# Reading a minibinder's interface with cytidine deaminase

A tyrosine stands on a strand near the start of cytidine deaminase, its broad ring offering a surface for hydrophobic side chains. Our 64-residue minibinder lays its first strand alongside that strand and rests a helix against the neighboring surface.

The target sequence: MKTEHQLHIKYNVFNSLTDLPEKAQNLMKQAITTREKAYAPYSKFKVGAAVLLKNGQTFIGSNQENAAYPSGLCAERVAIYQASTQYPDEEIEMIAISGSAQDPTAHPVSPCGACRQSLSEYETKQKKLIPVYFMGAEGEIVQTESIKDLLPFLFDGSLM

The starting binder: MRQYELTITLDDDGGVVAILRAEDGSESQYPDTVDPNDPMDLMRVSDLAQAFALRMIPEDGARQ

Structure prediction before any mutation:
Amino acid sequence: MKTEHQLHIKYNVFNSLTDLPEKAQNLMKQAITTREKAYAPYSKFKVGAAVLLKNGQTFIGSNQENAAYPSGLCAERVAIYQASTQYPDEEIEMIAISGSAQDPTAHPVSPCGACRQSLSEYETKQKKLIPVYFMGAEGEIVQTESIKDLLPFLFDGSLM
Amino acid sequence: MRQYELTITLDDDGGVVAILRAEDGSESQYPDTVDPNDPMDLMRVSDLAQAFALRMIPEDGARQ
């Protein structure tokens, strides 16, 4: 008998920043602002990230590239490592990410695979899903209910 | 706000179908063949379906 495995992923798409819930809108604006401070001389791809904790604190990050590629750090990790360092037991309420290429585009920009893996550790640790909002330079915003919705590696062996 | 559903189906023979369903009932289908033991192949199909249907731009290159 042929075995079939299925994954179901939901996204919400918002037409613009003003359509986001107020907390998400404010957080995304911080991601956009810090995005412009990125150090991205090799890719020319600037990313900003902002993490909101349940206690109301926010932490920002922008990608920091390195000529030795493994020594760089993505915006999402910069933000979430700061948050976890300062408030290791505080719940993460949501994450906002905005990316812009050298030629800005309205298309949303998702976290890279390594960043998704790093973020998922904190979702597992707190045992509560972390909504993620992501966008390009401008335009539409994509929202998932969880970090795991961005990870094909949720195929952890159940599909094999 | 618009909602999308992505369904990824993988069978024992490595056949993959990604179906993206928009809120209005329209569907986009991305049949492919993958090595089920290679997580990068599975990630490729998922990312491609997301990028095409939502017009996302995958991150290039140098990020860690």
């Amino acid at each position: 008998m042929k075995t079939e495995h299925q994954l179901h992923i939901k996204y919400n798409v918002f037409n613009s920043l003003t359509d986001l819930p107020e907390k998400a809108q404010n957080l995304m604006k911080q991601a956009i602002t810090t995005r412009e401070k990125a150090y991205a001389p090799y890719s020319k791809f600037k990313v900003g990230a902002a993490v909101l904790l349940k206690n109301g604190q926010t932490f920002i990050g922008s990608n920091q590239e390195n000529a030795a590629y493994p020594s760089g750090l993505c915006a999402e990790r910069v933000a979430i490592y700061q948050a976890s360092t300062q408030y290791p037991d505080e719940e993460i309420e949501m994450i906002a990410i905005s990316g812009s290429a050298q030629d800005p585009t309205a298309h949303p920009v998702s976290p890279c695979g390594a960043c998704r893996q790093s973020l998922s550790e904190y979702e597992t640790k707190q045992k509560k899903l972390i909504p993620v909002y992501f966008m390009g330079a401008e335009g539409e915003i994509v929202q998932t209910e969880s970090i795991k919705d961005l990870l094909p590696f949720l195929f952890d062996g159940s599909l094999m | 706000m618009r909602q999308y559903e992505l369904t990824i189906t993988l069978d024992d023979d490595g056949g993959v179908v990604a179906i993206l369903r928009a809120e209005d009932g329209s569907e986009s289908q991305y049949p492919d063949t993958v090595d089920p033991n290679d997580p990068m192949d599975l990630m490729r199909v998922s990312d491609l379906a997301q990028a095409f249907a939502l017009r996302m731009i995958p991150e290039d290159g140098a990020r860690q």

All structures and binding outcomes here are computational estimates, and none has been measured. A script chooses the replacements, always in the binder. Each candidate is compared with the template, the best design so far, and its replacements carry forward only if it comes out ahead.

## Tyrosine 4 to alanine, asparagine 37 to phenylalanine, glutamine 64 to isoleucine

On the binder's first strand, Tyr4 pairs backbones with that target tyrosine, Tyr11, and packs against both it and Val13. Loop residues Asn37 and Gln64 have no steady target contact.

This candidate is a poorer predicted binder, with no reliable pose. Losing the ring could matter, but so could either new hydrophobic loop residue.

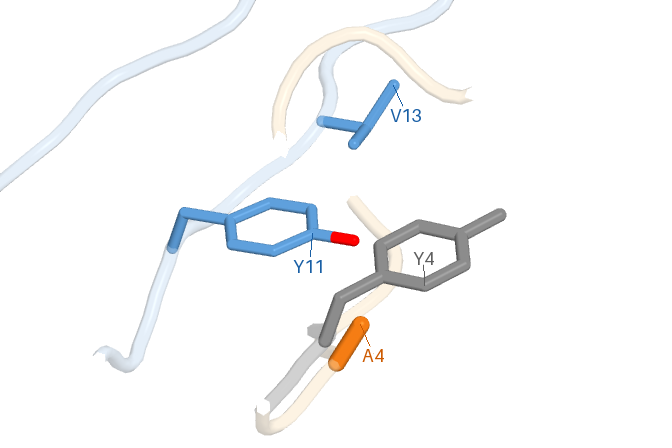
Tyrosine 4 to alanine near target Tyr11 and Val13, with the old side chain gray, the new one orange and target residues blue. Only one of the repeated predictions is pictured each time, with dashes for its possible hydrogen bonds; only those that persist from model to model count as bonds in the text.

## Aspartate 12 to glutamate, leucine 20 to proline, leucine 54 to phenylalanine

The binder's loop residue Asp12 hydrogen-bonds to target Thr3. Leu20, on the second strand, touches target Tyr11, and helical Leu54 meets target Val142.

The set is predicted to be harmful, leaving the pose uncertain. Proline is a natural suspect because it lacks an amide hydrogen and fits strands badly.

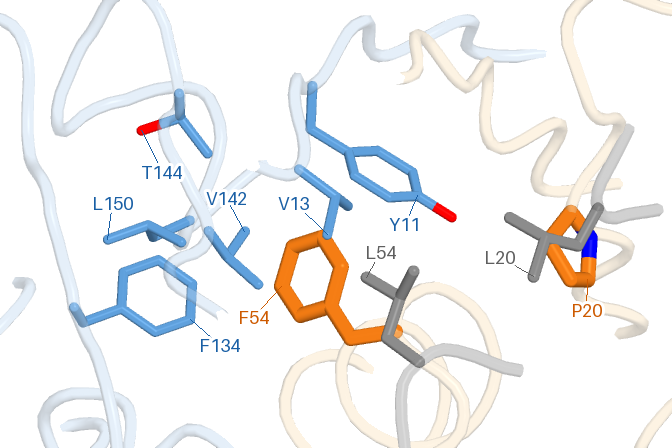
Leucine 54 to phenylalanine and leucine 20 to proline, with target Tyr11, Phe134 and Val142.

## Glutamine 50 to arginine, glycine 61 to alanine

Both sit in the binder's helix, where Gln50 grazes target Asp149 and Gly61 has no lasting partner.

Predicted binding hardly changes. The pose shifts, Arg50 lands near the like-charged target Arg116, and binder Asp47 loses its salt bridge to that residue, apparently at little net cost.

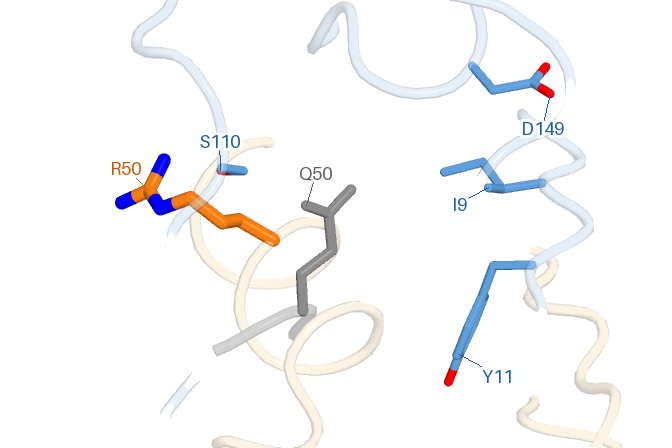
Glutamine 50 to arginine, with target Ile9, Tyr11, Ser110 and Asp149.

## Tyrosine 4 to valine, isoleucine 57 to leucine

Binder Tyr4 covers target Tyr11 and Val13, while Ile57 in the helix only brushes target His107.

These replacements are predicted to be harmless. Val4 gives up the packing but keeps the backbone bond, Leu57 makes no steady contact, and binder Gln3 picks up target Lys10. The ring seems dispensable here, perhaps because valine suits strands well.

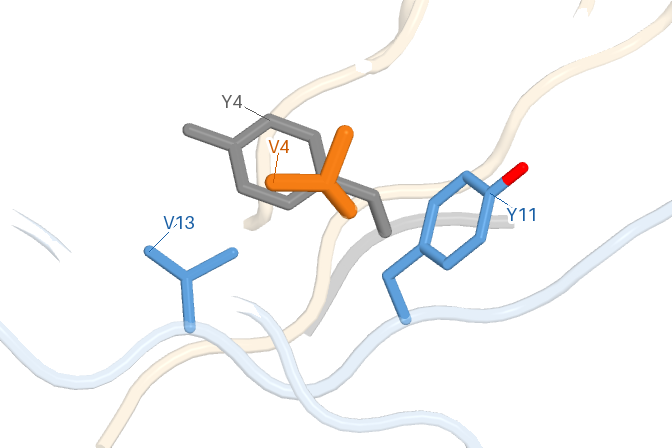
Tyrosine 4 to valine beside target Tyr11 and Val13.

## Leucine 10 to isoleucine, alanine 22 to asparagine

The binder's Leu10 pairs backbones with target His5. Ala22, on the second strand, has no regular target contact.

Expected binding stays about level. In a shifted pose, Ile10 keeps the pairing and reaches target Phe153 and Leu159, while binder Leu54 gains target Phe134. Extra hydrophobic contact does not automatically improve the prediction.

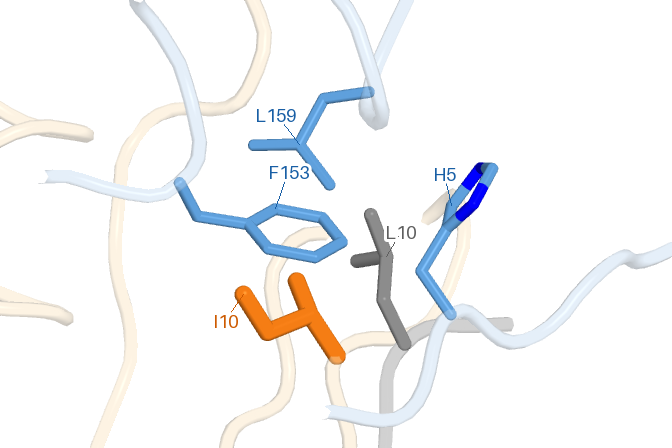
Leucine 10 to isoleucine with target His5, Phe153 and Leu159.

## Glutamate 5 to serine, leucine 54 to alanine

Binder Glu5 lies against target Lys10, and Leu54 against target Val142.

Trimming both is predicted to be harmless. The smaller side chains only skim the target, but the pose moves and binder Gln50 settles against target Arg116, possibly compensating.

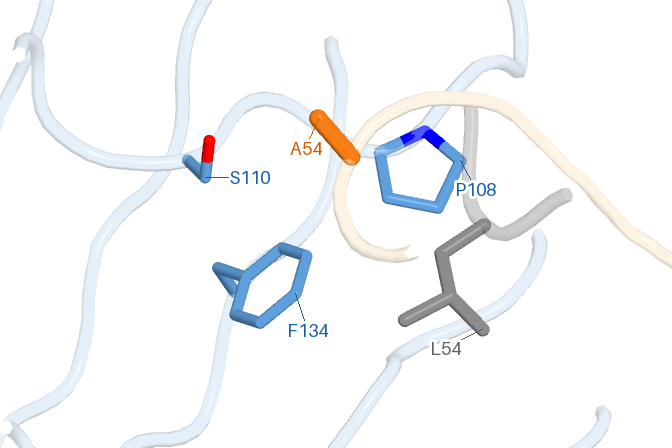
Leucine 54 to alanine near target Pro108, Ser110 and Phe134, with the old binder overlaid on the new pose.

## Arginine 2 to glutamine, leucine 20 to proline

The binder's Arg2 pairs with and packs against target Val13, hydrogen-bonds to Asn15 and forms a salt bridge with Glu140. Binder Leu20 touches target Tyr11.

The result is expected to be a weaker binder, and no dependable pose emerges. Glutamine cannot make the salt bridge, but proline again interrupts the second strand, so either could be responsible.

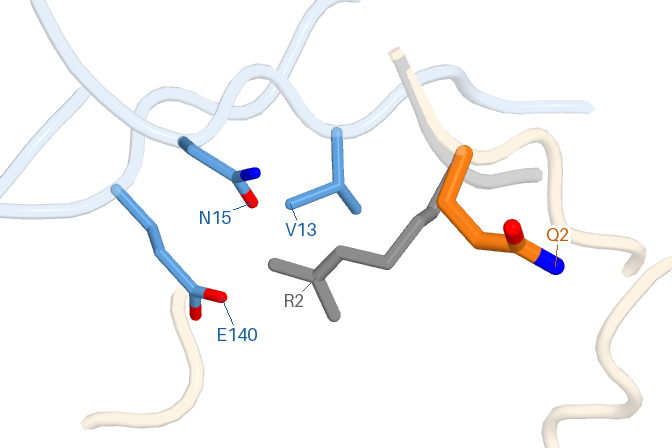
Arginine 2 to glutamine with target Val13, Asn15 and Glu140.

## Isoleucine 57 to lysine, glutamine 64 to histidine

Binder Ile57 has only a glancing contact with target His107, and the terminal Gln64 has no steady partner.

The prediction is essentially unchanged. Neither new residue engages the target, which probably explains the tolerance.

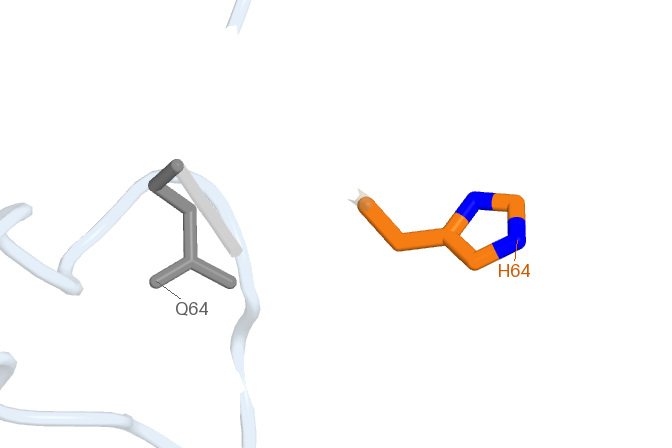
Glutamine 64 to histidine, with the old binder overlaid on the new pose and no target residue close enough to draw.

## Leucine 6 to proline, glutamate 59 to aspartate

Midway along the binder's first strand, Leu6 pairs backbones with target Ile9 and packs against Ile9 and Tyr11. Helical Glu59 makes no steady contact.

This is a far poorer predicted binder, without a trustworthy pose. Proline cannot donate a backbone hydrogen bond, so it probably disrupts the center of the strand pairing.

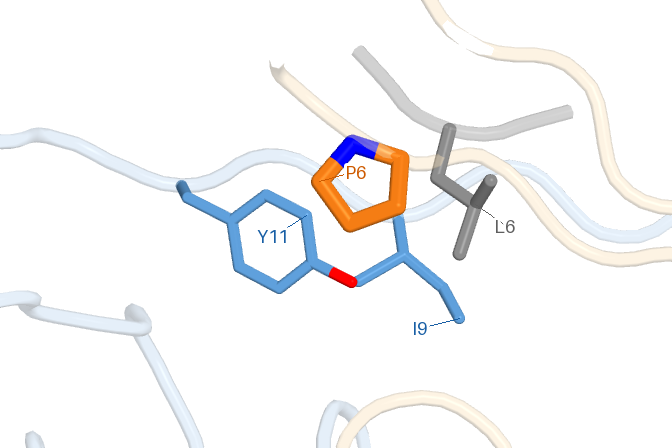
Leucine 6 to proline near target Ile9 and Tyr11, with the variant overlaid on the earlier pose.

## Tyrosine 4 to phenylalanine, isoleucine 8 to tyrosine

Binder Tyr4 rests on target Tyr11 and Val13, and Ile8 pairs backbones with target Leu7.

Together the replacements are predicted to be harmful, and the pose becomes unreliable. Since position 4 tolerated valine, crowding by the bulky Tyr8 seems likelier than the lost hydroxyl, though neither is tested alone.

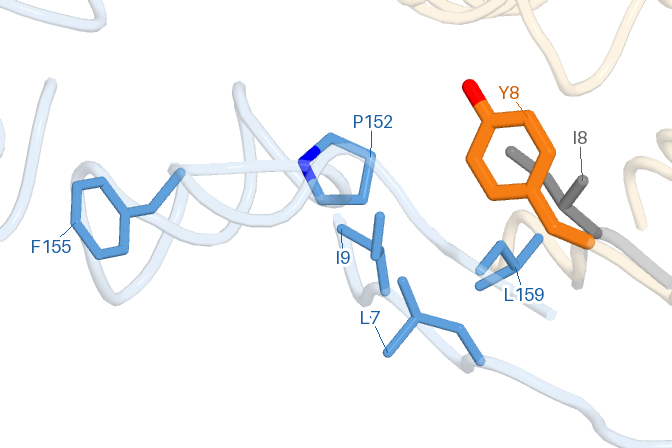
Isoleucine 8 to tyrosine among target Leu7, Ile9, Pro152 and Phe155.

## Isoleucine 8 to valine, leucine 10 to methionine, glutamate 59 to aspartate

The binder's Ile8 and Leu10 pair with target Leu7 and His5, respectively. Glu59 has no stable partner.

The trio is predicted to be harmless. Both backbone bonds survive a pose shift in which binder Leu54 gains target Phe134 and Asp47 loses target Arg116. Tolerance of Asp59 here strengthens the case against the earlier Pro6.

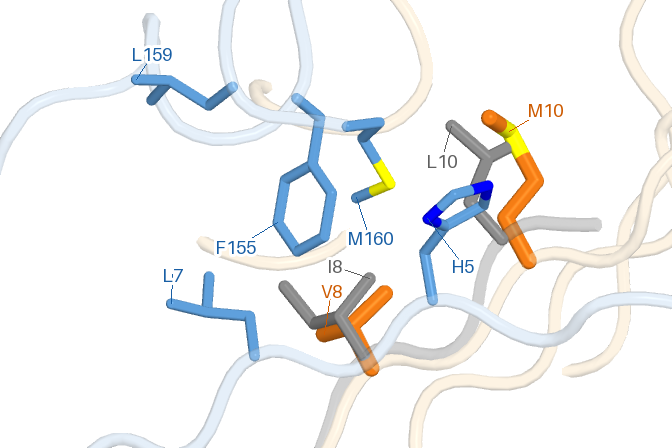
Leucine 10 to methionine and isoleucine 8 to valine, with target His5, Leu7, Phe155 and Leu159.

## Aspartate 12 to asparagine, leucine 54 to phenylalanine

Binder Asp12 holds target Thr3 through hydrogen bonds and packing, while Leu54 touches target Val142.

Predicted binding holds steady. Asn12 retains only the backbone pairing, whereas Phe54 spreads across target Tyr11, Phe134 and Val142. The binder's tail also reaches target Ser110 and Glu65. Gains and losses may simply cancel.

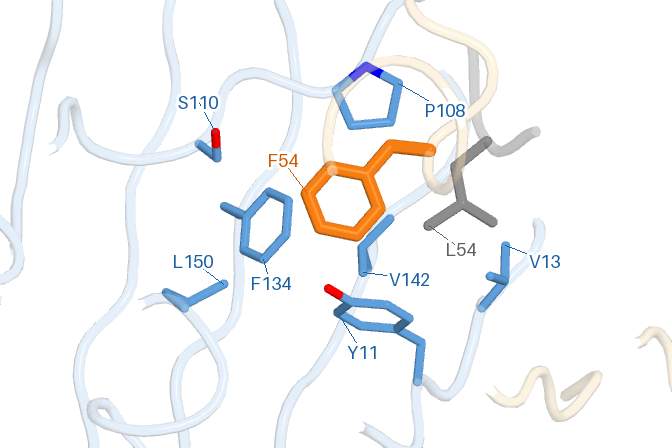
Leucine 54 to phenylalanine amid target Tyr11, Phe134, Val142 and Leu150.

## Threonine 7 to tyrosine, proline 58 to alanine

On the binder's first strand, Thr7 hydrogen-bonds to target His8. Pro58 sits in the helix without steady target contact.

This candidate is expected to be a much stronger binder and becomes the template. Tyr7 packs against target Gln6 and His8, while Ala58 stays out of contact. Elsewhere, binder Ile8 gains target Pro152, Leu54 gains Phe134, and Ile57 gains Tyr11. Removing proline may let the helix seat better, although this pair cannot separate that from the new ring's effect.

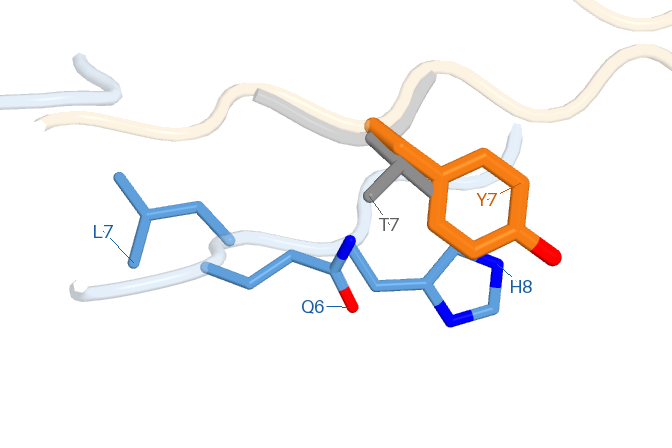
Threonine 7 to tyrosine beside target Gln6, Leu7 and His8.

## Glutamine 3 to isoleucine, aspartate 47 to glutamate

The template's strand residue Gln3 hydrogen-bonds to target Asn12, and helical Asp47 forms a salt bridge with target Arg116.

The pair is predicted to be very harmful, with no convincing pose. Isoleucine cannot make the side-chain hydrogen bond, and glutamate's extra length may misplace its charge. Their separate effects are unknown.

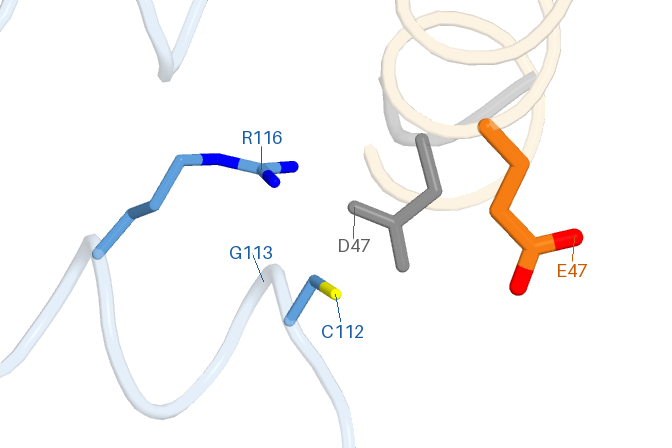
Aspartate 47 to glutamate near target Gly113 and Arg116, with the variant overlaid on the earlier pose.

## Leucine 6 to isoleucine, leucine 42 to phenylalanine

Binder Leu6 pairs with target Ile9 and packs on Ile9 and Tyr11. In the helix, Leu42 meets target Phe153.

Despite conservative chemistry, this is a much poorer predicted binder whose placement is uncertain. Shape may be the problem, since isoleucine branches closer to the backbone and phenylalanine needs more room.

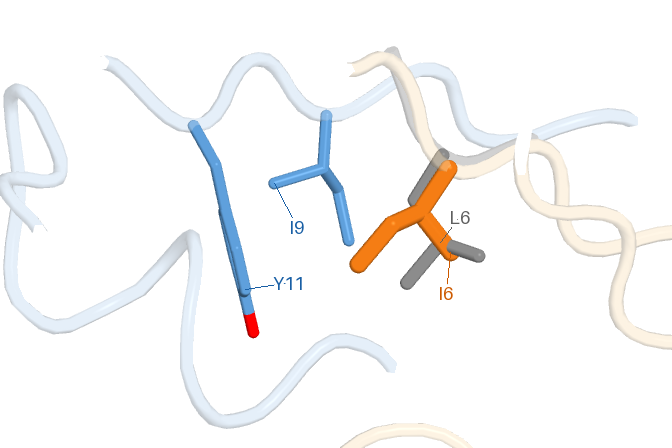
Leucine 6 to isoleucine beside target Ile9 and Tyr11.

## Threonine 9 to serine, alanine 53 to glycine

The binder's strand residue Thr9 touches target Glu4, and helical Ala53 touches target Tyr11.

Binding is expected to be far weaker, and the pose is unresolved. Each replacement removes a methyl group, plausibly costing packing while making the strand or helix less stable.

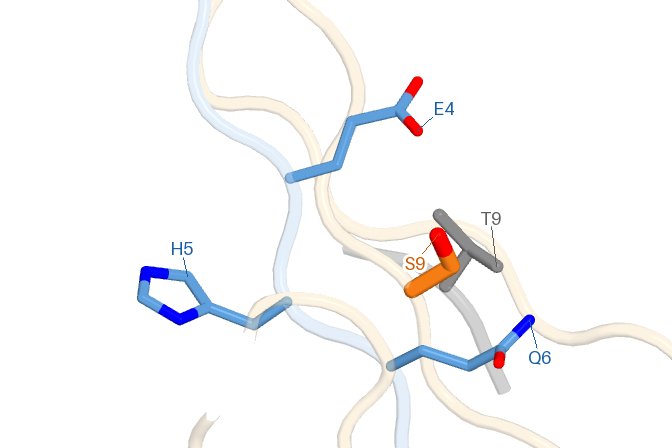
Threonine 9 to serine near target Glu4, His5 and Gln6, with the variant overlaid on the earlier pose.

## Tyrosine 7 to threonine, leucine 10 to isoleucine, methionine 43 to arginine

Binder Tyr7 lies on target Gln6 and His8, Leu10 pairs with target His5 and touches Phe153, and helical Met43 rests on target Gly113.

The combination is predicted to be helpful and becomes the template. Thr7 keeps the packing and regains its hydrogen bond to target His8, Ile10 preserves leucine's contacts, and Arg43 hydrogen-bonds to target Gln117. Binder Leu54 gains target Tyr11, although Ile8 loses Pro152, Gln50 loses a bond to Arg116, and Glu5 stops packing on His8.

The new hydrogen bonds may explain the gain, but no replacement is isolated. With Thr7 restored, Ala58 looks the likelier source of the earlier improvement.

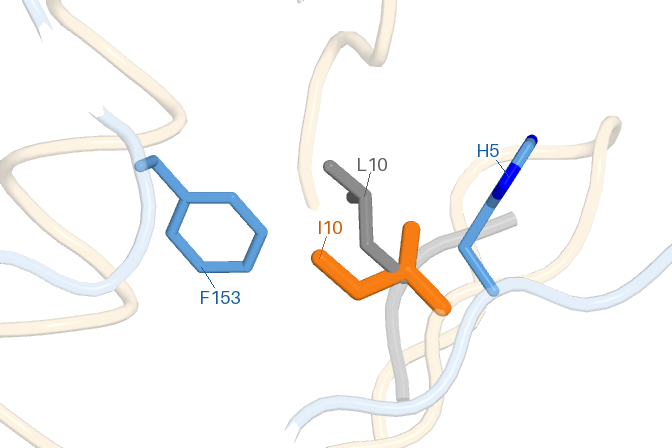
Leucine 10 to isoleucine with target His5 and Phe153.

## Glutamate 5 to phenylalanine, isoleucine 8 to valine, isoleucine 10 to leucine

Binder Glu5 now hydrogen-bonds to target His8. Ile8 pairs with target Leu7, while Ile10 pairs with His5 and touches Phe153.

A much weaker binder is expected. Phe5 trades the hydrogen bond for packing on target Lys10. Val8 and Leu10 stay paired and both touch target Phe153, which binder Leu42 loses, while Ala53 gains target Tyr11. Val8 and Leu10 were each tolerated earlier, so suspicion falls on Phe5, a hydrophobic ring among polar neighbors.

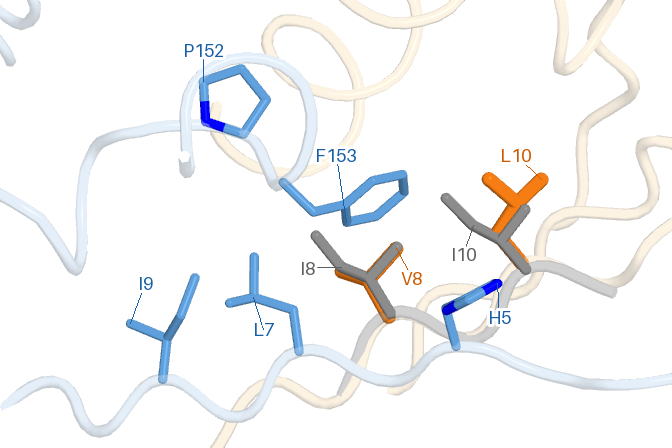
Isoleucine 10 to leucine and isoleucine 8 to valine, with target His5, Leu7 and Phe153.

## Arginine 2 to glutamate, isoleucine 10 to valine

Binder Arg2 engages target Val13, Asn15 and Glu140, and Ile10 meets target His5 and Phe153.

This candidate is a poorer predicted binder. Glu2 keeps only its backbone bond, and Val10 swaps target Phe153 for Leu159. Binder Arg43 and Gln50 gain packing on target Gly113 and Ile9, respectively. Reversing the charge that paired with Glu140 is a plausible cause, though the smaller valine may contribute.

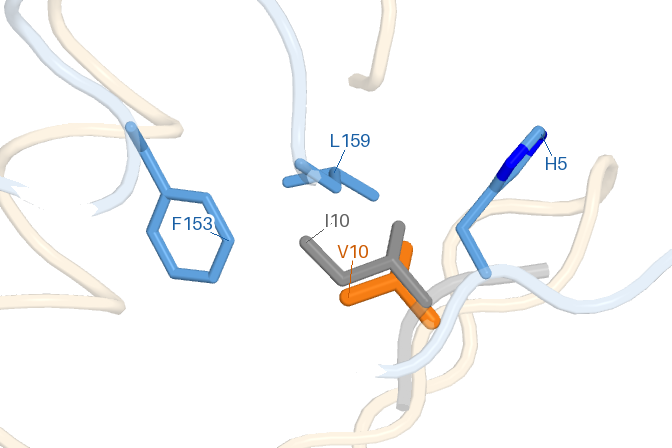
Isoleucine 10 to valine with target His5, Phe153 and Leu159.

## What this target wants

The best design carries leucine 10 to isoleucine, methionine 43 to arginine and proline 58 to alanine. It is a far better predicted binder than the start, with a confidently modelled interface.

Its sequence: MRQYELTITIDDDGGVVAILRAEDGSESQYPDTVDPNDPMDLRRVSDLAQAFALRMIAEDGARQ

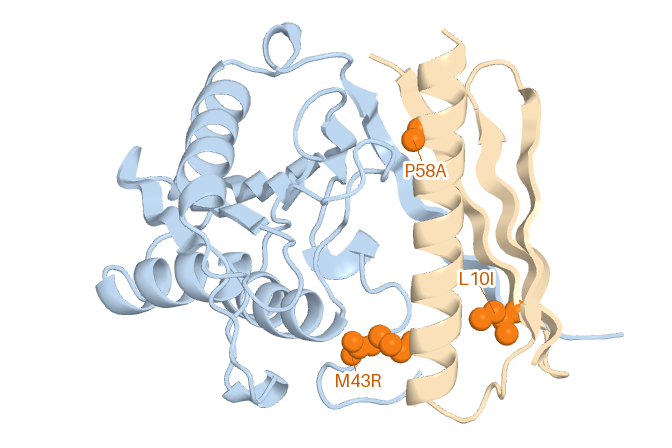
The final complex, with the target pale blue, the binder pale orange and side chains that differ from the start as orange spheres.

The predictions favor an unbroken strand pairing between the binder's even positions from 2 to 12 and the target's stretch from Val13 back to Thr3. Along it, they favor Leu6 against target Ile9 and Tyr11, a modest aliphatic residue at position 8, and Ile10 against target Phe153. Polar side chains complete the strand: binder Arg2 for target Glu140, Gln3 for Asn12, Glu5 and Thr7 for His8, and Thr9 for Gln6.

On the helix, the favored arrangement puts binder Leu42 against target Phe153, and Leu54 and Ile57 around target Tyr11, although the latter two tolerated replacement in the starting design. Binder Arg43 and Asp47 supply polar partners for target Gln117 and Arg116.

Most replacements are tested in groups, so the cautions are inferences. The predictions argue against proline in either strand or at position 58, glycine at 53, aromatic rings at 5, 8 or 42, and loss of the positive charge at 2.